The target is a DUF5615 family PIN-like protein from Saprospirales, possibly a single domain of the full protein. The site comprised the strand running from S114 to R119, a helical patch including H61, F64 and V65, and neighbours such as K77, H93 and F100.

Target sequence: MLKFVVDTQLPRKLSDKLDELGADSIHVSHYLAGHLFDDIEIKEIAIGQDRIIVSKDADFHNHFVLKGSPPKILLLKVGNISNKELLRFIELHYPDIFSFFEQGNNMIVIDRQSIAVYR

Starting 70-residue minibinder: VNYRLLIDRRDDGSAEIIITSPDGRWVADIPRAFVRELHELIRRASSAAELLAALRRRFPGVRIRRADDQ

The predicted pose of the binder on its target:
Amino acid sequence: MLKFVVDTQLPRKLSDKLDELGADSIHVSHYLAGHLFDDIEIKEIAIGQDRIIVSKDADFHNHFVLKGSPPKILLLKVGNISNKELLRFIELHYPDIFSFFEQGNNMIVIDRQSIAVYR
Amino acid sequence: VNYRLLIDRRDDGSAEIIITSPDGRWVADIPRAFVRELHELIRRASSAAELLAALRRRFPGVRIRRADDQ
């Protein structure tokens, strides 16, 4: 079972969808004042609870390139996307996301055209 | 998804990338010195062909080989 923490910029509905797909997901709004969390606080949660960060923010890509894991990262490069399209996108790709993280990969960067898997 | 990338960063800082598309599968070995630029090329490419061309253009000495499944 994968564990996630979903960043402020993504909707709570995404975290709910991940739970429906069999994950253990929290959105940062789970925490009091979670909407004010910066990248440092989200990384601390992810490391402390062994959760994969789900984000659209390229700063997490830069962190991984420079420092590696932990934390593990699911980076969604989906641009302007409706919530409905976002939920369908994650549902479509979740089997691959699950398989790649279970194989021990540390970052997945996914958009409509490609999936990039980093060890 | 038009193509998939597997990026394996080695202990010495070099990287192996495996590019898989409907048209084929390629393996490239990226020296440590070029790994940061690799991430920019990956970010900009919208197809396996574009990525392969960018790798050859930016890293003229890069070894890219076709990897057929066995």

The binder's first strand paired with the target's strand through backbone hydrogen bonds, and its first helix lay against the helical patch. Each candidate was built on the incumbent, the best design so far. All structures and outcomes were computed, with predictions standing in for experiments. Below, positions belong to the binder, and names such as K77 belong to the target.

## Candidate 1

Changing L to V at position 5 left predicted affinity about level. Valine, well suited to strands, kept the backbone bonds to I115 and V117 and the packing on A116, so leucine's extra length seemed dispensable. The change was not kept.

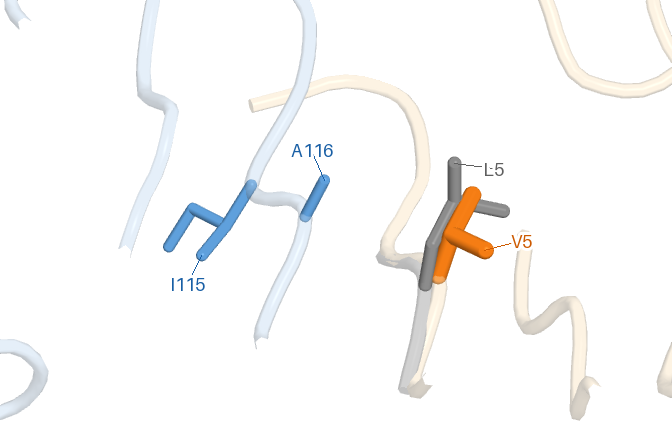
L to V at position 5 beside I115 and A116, with the old side chain gray, the new one orange and target residues blue. The close-ups each come from a single predicted structure, whose polar contacts are dashed; the description keeps to bonds found in a majority of the models.

## Candidate 2

With R to L at position 43, predicted affinity rose sharply. Arginine had only grazed K77, whereas leucine packed against H61 and K77 and made a backbone hydrogen bond to K77. Replacing a positive charge near lysine with a nonpolar group probably suited this surface. This became the incumbent.

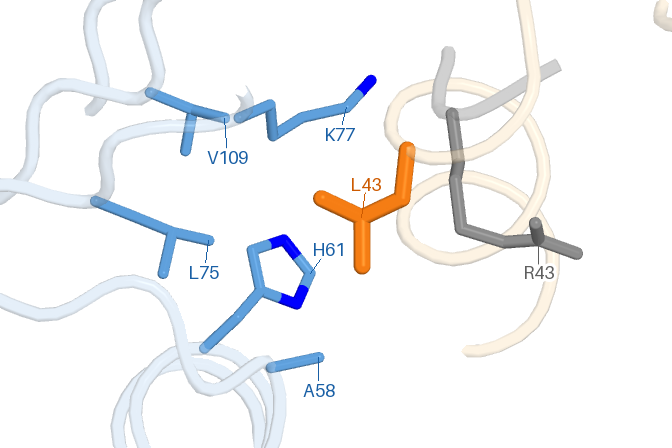
R to L at position 43 among A58, H61, L75, K77 and V109.

## Candidate 3

Four changes, Y to F at position 3, R to K at 4, D to R at 8 and L to A at 43, brought a large predicted loss. Position 8 gave up its salt bridge and now set like charge near R119. Alanine lost leucine's packing on H61 and K77. Either could have mattered.

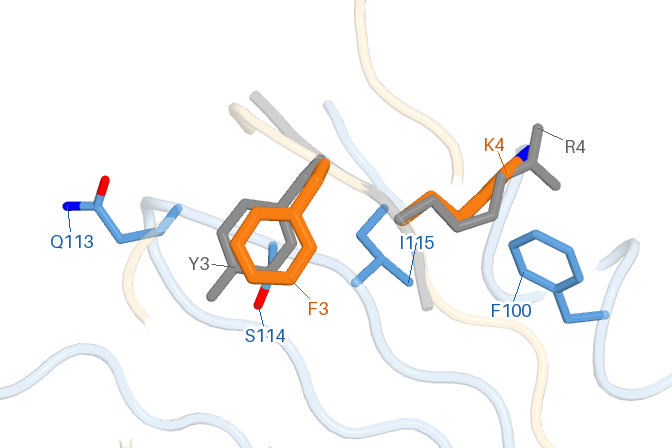
Y to F at position 3 and R to K at 4, near F100 and Q113 to I115.

## Candidate 4

N to E at position 2 had no clear predicted effect. Glutamate added packing on Q113, but the backbone bond to it, which needs no particular side chain, remained. The incumbent stayed.

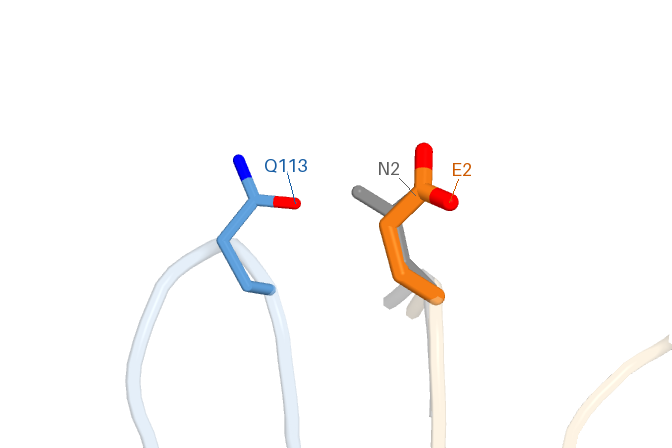
N to E at position 2 beside Q113.

## Candidate 5

After L to F at position 5, I to R at 7 and S to H at 46, the modelled interface deteriorated severely. No reliable placement emerged. Positions 5 and 7 had both packed on A116, where a ring or a long charged chain may have fitted poorly.

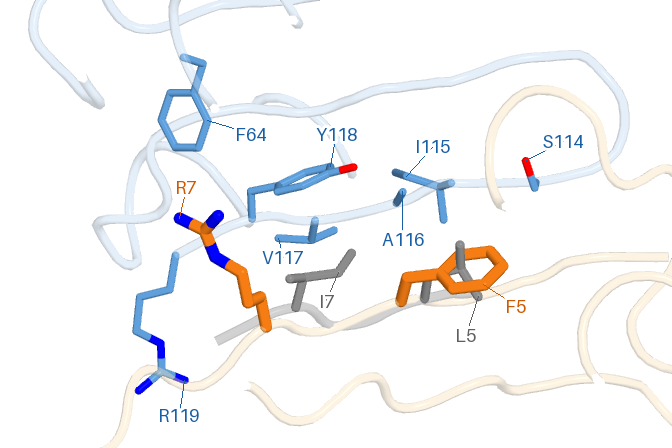
L to F at position 5 and I to R at 7, laid onto the earlier pose along S114 to R119.

## Candidate 6

Combining N to S at position 2, R to K at 4, R to K at 9 and H to L at 39 left the prediction essentially unchanged. Position 39 traded V65 and Y118 for A58, and position 43 lost H61. New packing by the lysines on F100 and V65 may have compensated. None was retained.

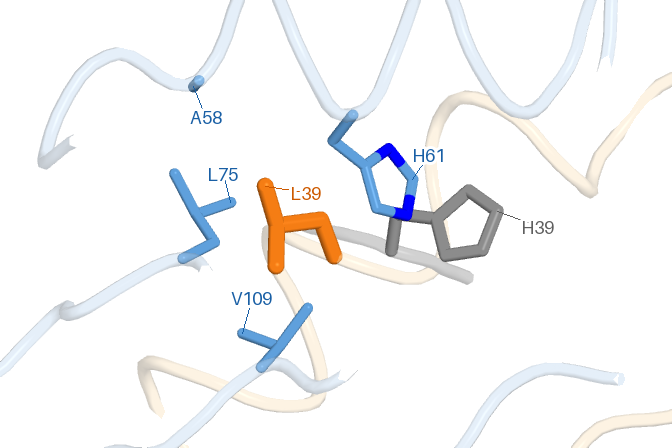
H to L at position 39 near A58 and H61, with the old binder laid onto the new pose.

## Candidate 7

The predicted effect of D to Y at position 8, H to I at 39 and I to Y at 42 was strongly negative. Tyrosine at 42 reached V109, S114 and A116, but the salt bridge to R119 and the hydrogen bond to Y118 disappeared. The added packing apparently could not offset the losses.

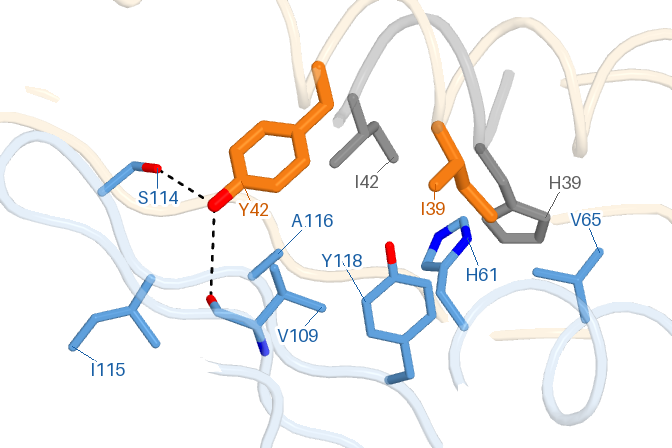
I to Y at position 42 and H to I at 39, near H61, V65, V109, S114, A116 and Y118.

## Candidate 8

Predicted affinity fell with L to M at position 5, I to L at 42 and A to V at 45. Methionine preserved the strand contacts, and position 42 gained a backbone bond to K77, so the contacts did not explain the decline.

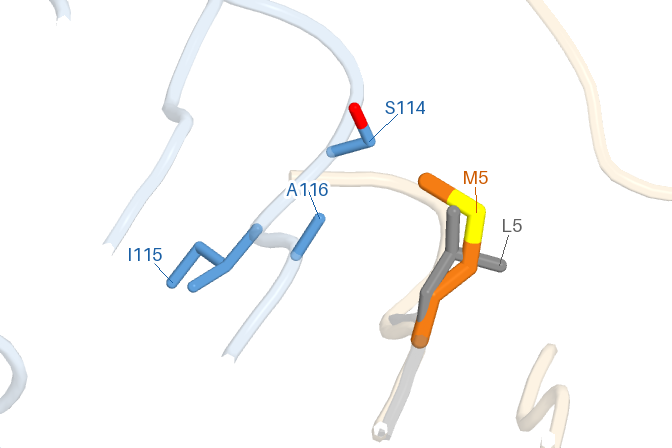
L to M at position 5 beside S114, I115 and A116.

## Candidate 9

Y to P at position 3, L to E at 5, D to N at 8 and R to K at 36 produced a steep predicted loss. The binder could not be placed with confidence. Proline lacks the backbone hydrogen used in strand pairing, and glutamate brought charge to a nonpolar contact, both plausible causes.

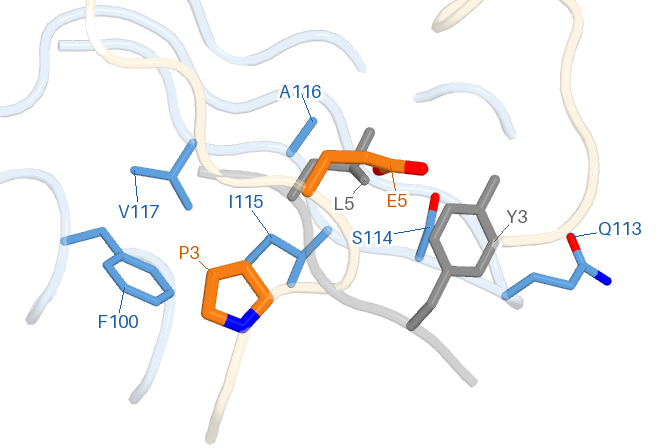
Y to P at position 3 and L to E at 5, laid onto the earlier pose along Q113 to V117.

## Candidate 10

The modelled interface deteriorated with N to H at position 2, R to Y at 4 and L to P at 43. The first two kept their partners, Q113 and I115. Proline, which also tends to disrupt helices, lost H61 and K77, making it the likeliest cause.

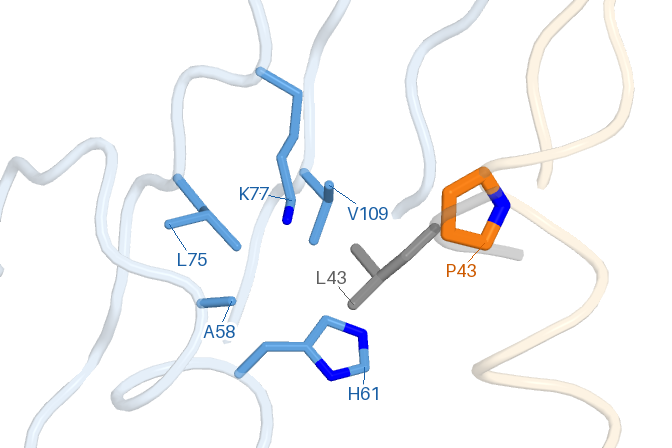
L to P at position 43 near H61, L75 and K77.

## Candidate 11

Changing V to E at position 1, N to H at 2, Y to I at 3 and R to E at 4 lowered predicted affinity greatly. The pose became uncertain. This segment had lain along Q113 to I115, and two new negative charges near D96 and D111 may have been unwelcome.

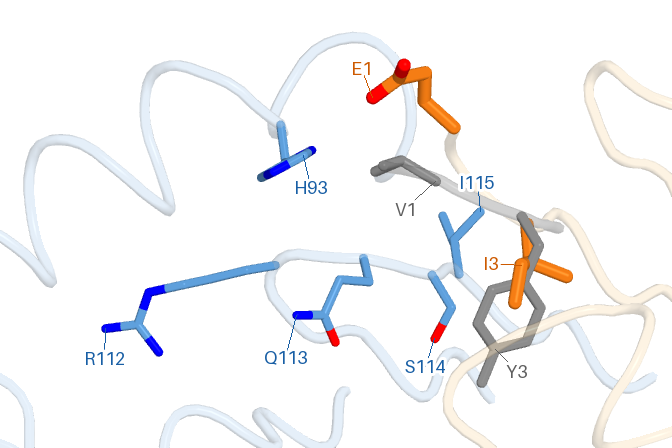
Y to I at position 3 and V to E at 1, near H93 and R112 to I115.

## Candidate 12

For V to A at position 1, N to A at 2, L to K at 5 and D to F at 8, the predicted effect was heavily negative. No dependable pose was found. Charge against A116 and removal of R119's acidic partner were both possible reasons.

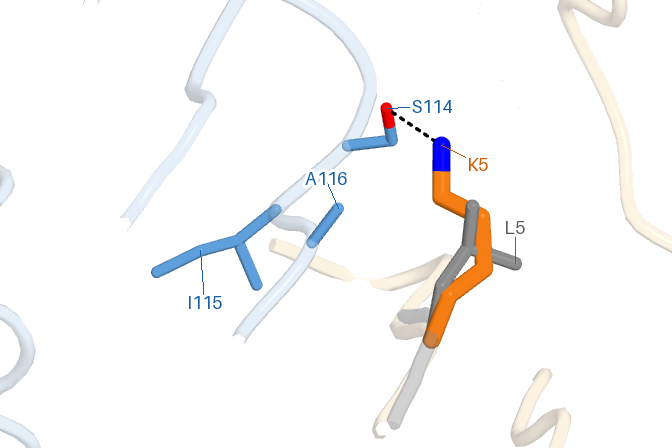
L to K at position 5 beside S114, I115 and A116.

## Candidate 13

V to F at position 1, L to V at 5, L to F at 6 and H to Y at 39 gave a large predicted gain. The ring at 1 added H93, I110 and I115 to its contacts, and the ring at 6 reached F100. Tyrosine exchanged H61 and a hydrogen bond to Y118 for packing on F64. Since valine at 5 had been neutral alone, the aromatics probably drove the gain, though their shares were unresolved. All four entered the incumbent.

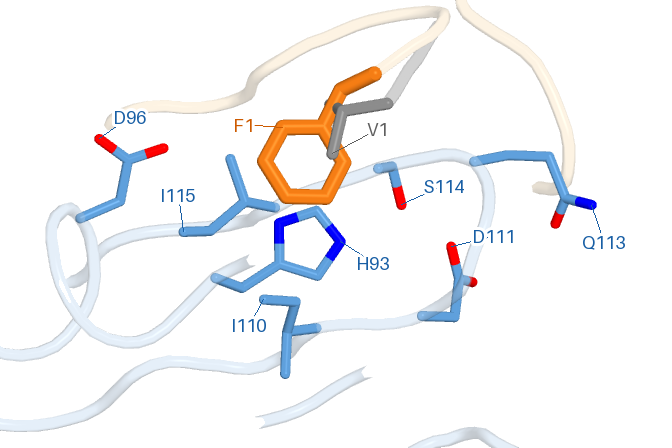
V to F at position 1 among H93, I110, Q113, S114 and I115.

## Candidate 14

Predicted affinity dropped steeply with R to A at position 36, Y to D at 39 and A to F at 45. Alanine lost V65, and aspartate lost F64 despite hydrogen bonding to Y118. Thinner coverage of this hydrophobic patch was a likely cause.

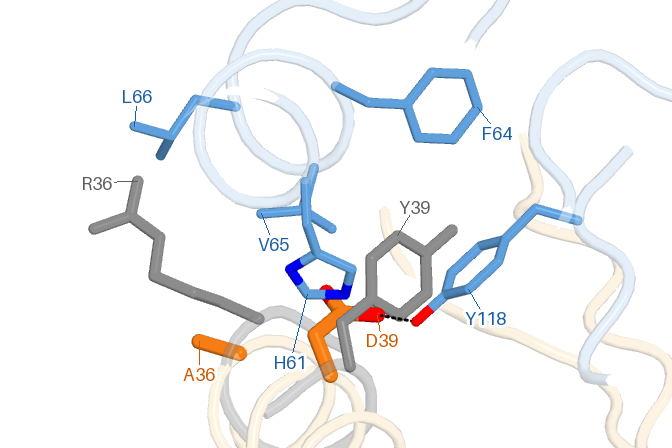
Y to D at position 39 and R to A at 36, near F64, V65, L66 and Y118.

## Candidate 15

I to V at position 7, R to K at 9, E to D at 37 and Y to H at 39 caused a large predicted loss. Valine kept its contacts, but position 39 lost F64 and position 36 lost V65, again suggesting that covering the patch mattered.

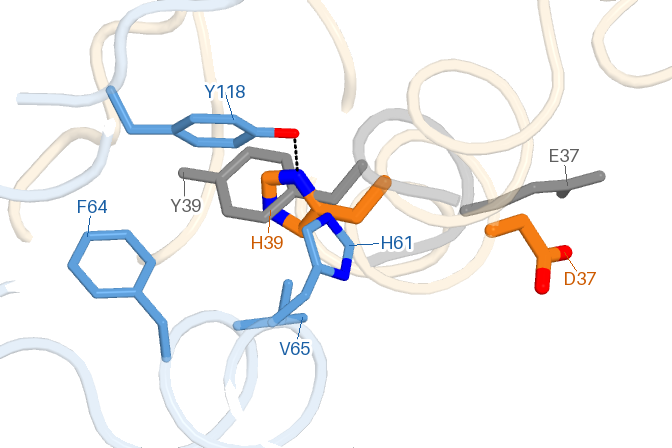
Y to H at position 39 and E to D at 37, with H61, F64, V65 and Y118.

## Candidate 16

With Y to A at position 3, V to I at 5, I to H at 7 and Y to E at 39, the modelled interface deteriorated greatly. The binder shifted, and glutamate formed a salt bridge with K77 in place of tyrosine's packing. Position 7 lost its backbone bond to R119, and position 1 lost H93, I110 and S114.

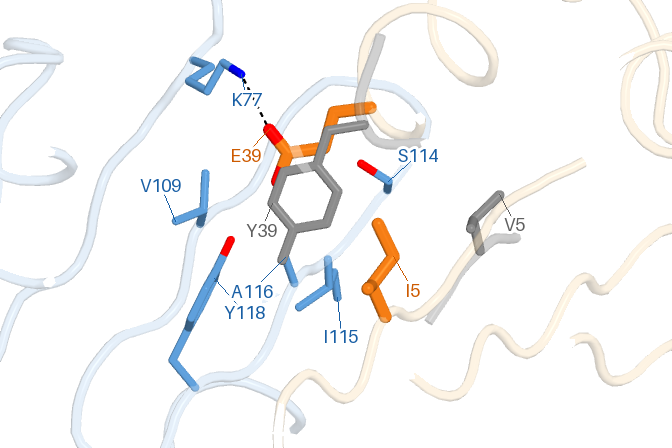
Y to E at position 39 and V to I at 5, near K77, A116 and Y118, with the old binder laid onto the new pose.

## Candidate 17

A large predicted loss followed D to A at position 8, R to M at 9 and A to T at 45. Alanine scarcely reached R119, methionine made no lasting contact, and position 3 swapped a backbone bond from Q113 to I115. Weaker anchoring at R119 may have contributed.

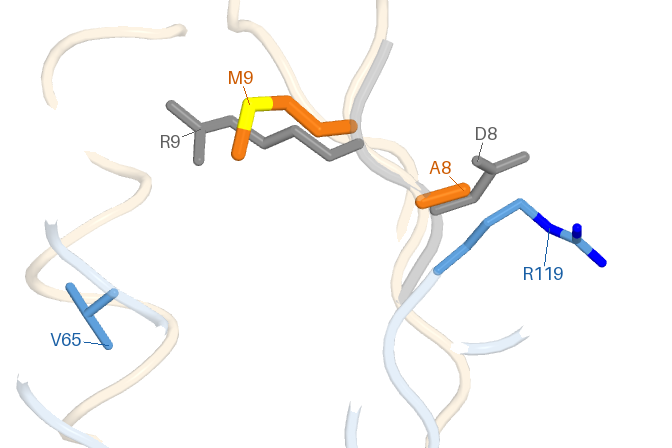
D to A at position 8 and R to M at 9, near V65 and R119.

## Candidate 18

The modelled interface improved with I to V at position 7, E to M at 40 and L to F at 43. Phenylalanine kept leucine's contacts and added A58, L75 and V109. Valine's contacts were unchanged and methionine only brushed H61 and N62, so the ring was the probable, though not isolated, contributor. All three were kept.

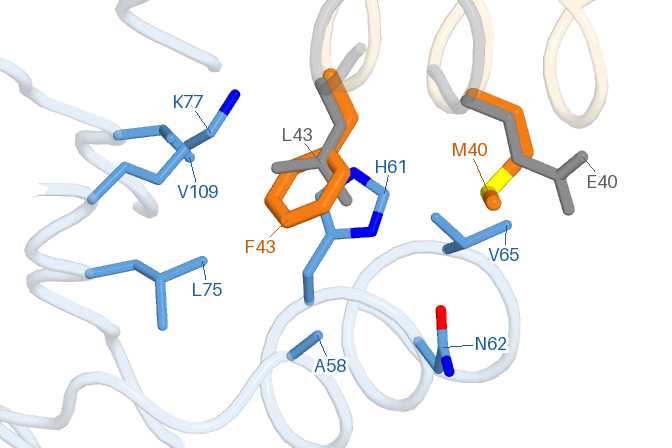
L to F at position 43 and E to M at 40, near A58, H61, N62, L75, K77 and V109.

Candidate 18 was the best design overall, with a confidently modelled interface and predicted affinity far above the start.

Final sequence: FNYRVFVDRRDDGSAEIIITSPDGRWVADIPRAFVRELYMLIFRASSAAELLAALRRRFPGVRIRRADDQ

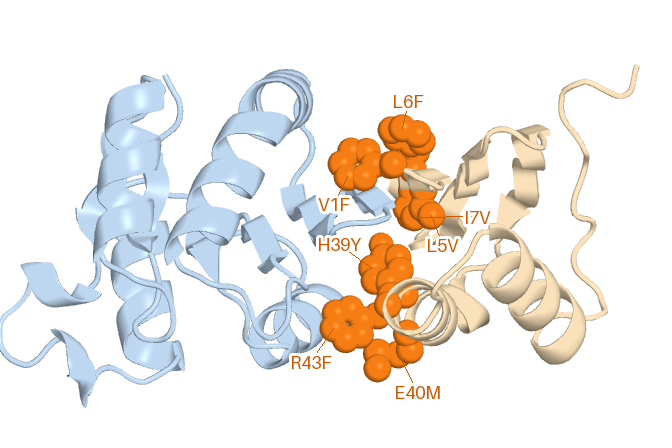
The final complex, with the target pale blue, the binder pale orange and side chains differing from the start as orange spheres.

The predictions favored a binder strand paired along Q113 to R119, with compact nonpolar side chains at positions 5 and 7 and aspartate at 8 beside R119. Around it they favored phenylalanine at 1 against H93 and I110, phenylalanine at 6 against F100, and tyrosine at 39 over F64, V65 and Y118. Position 43 had the clearest support for a sizeable hydrophobic residue, with phenylalanine reaching A58, H61, L75, K77 and V109. Position 2 appeared tolerant.

The predictions disfavored designs with proline at 3 or 43, charge at 5 or 7, acidic residues at 39, or no aspartate at 8. Those changes came in groups, so each warning remains an inference.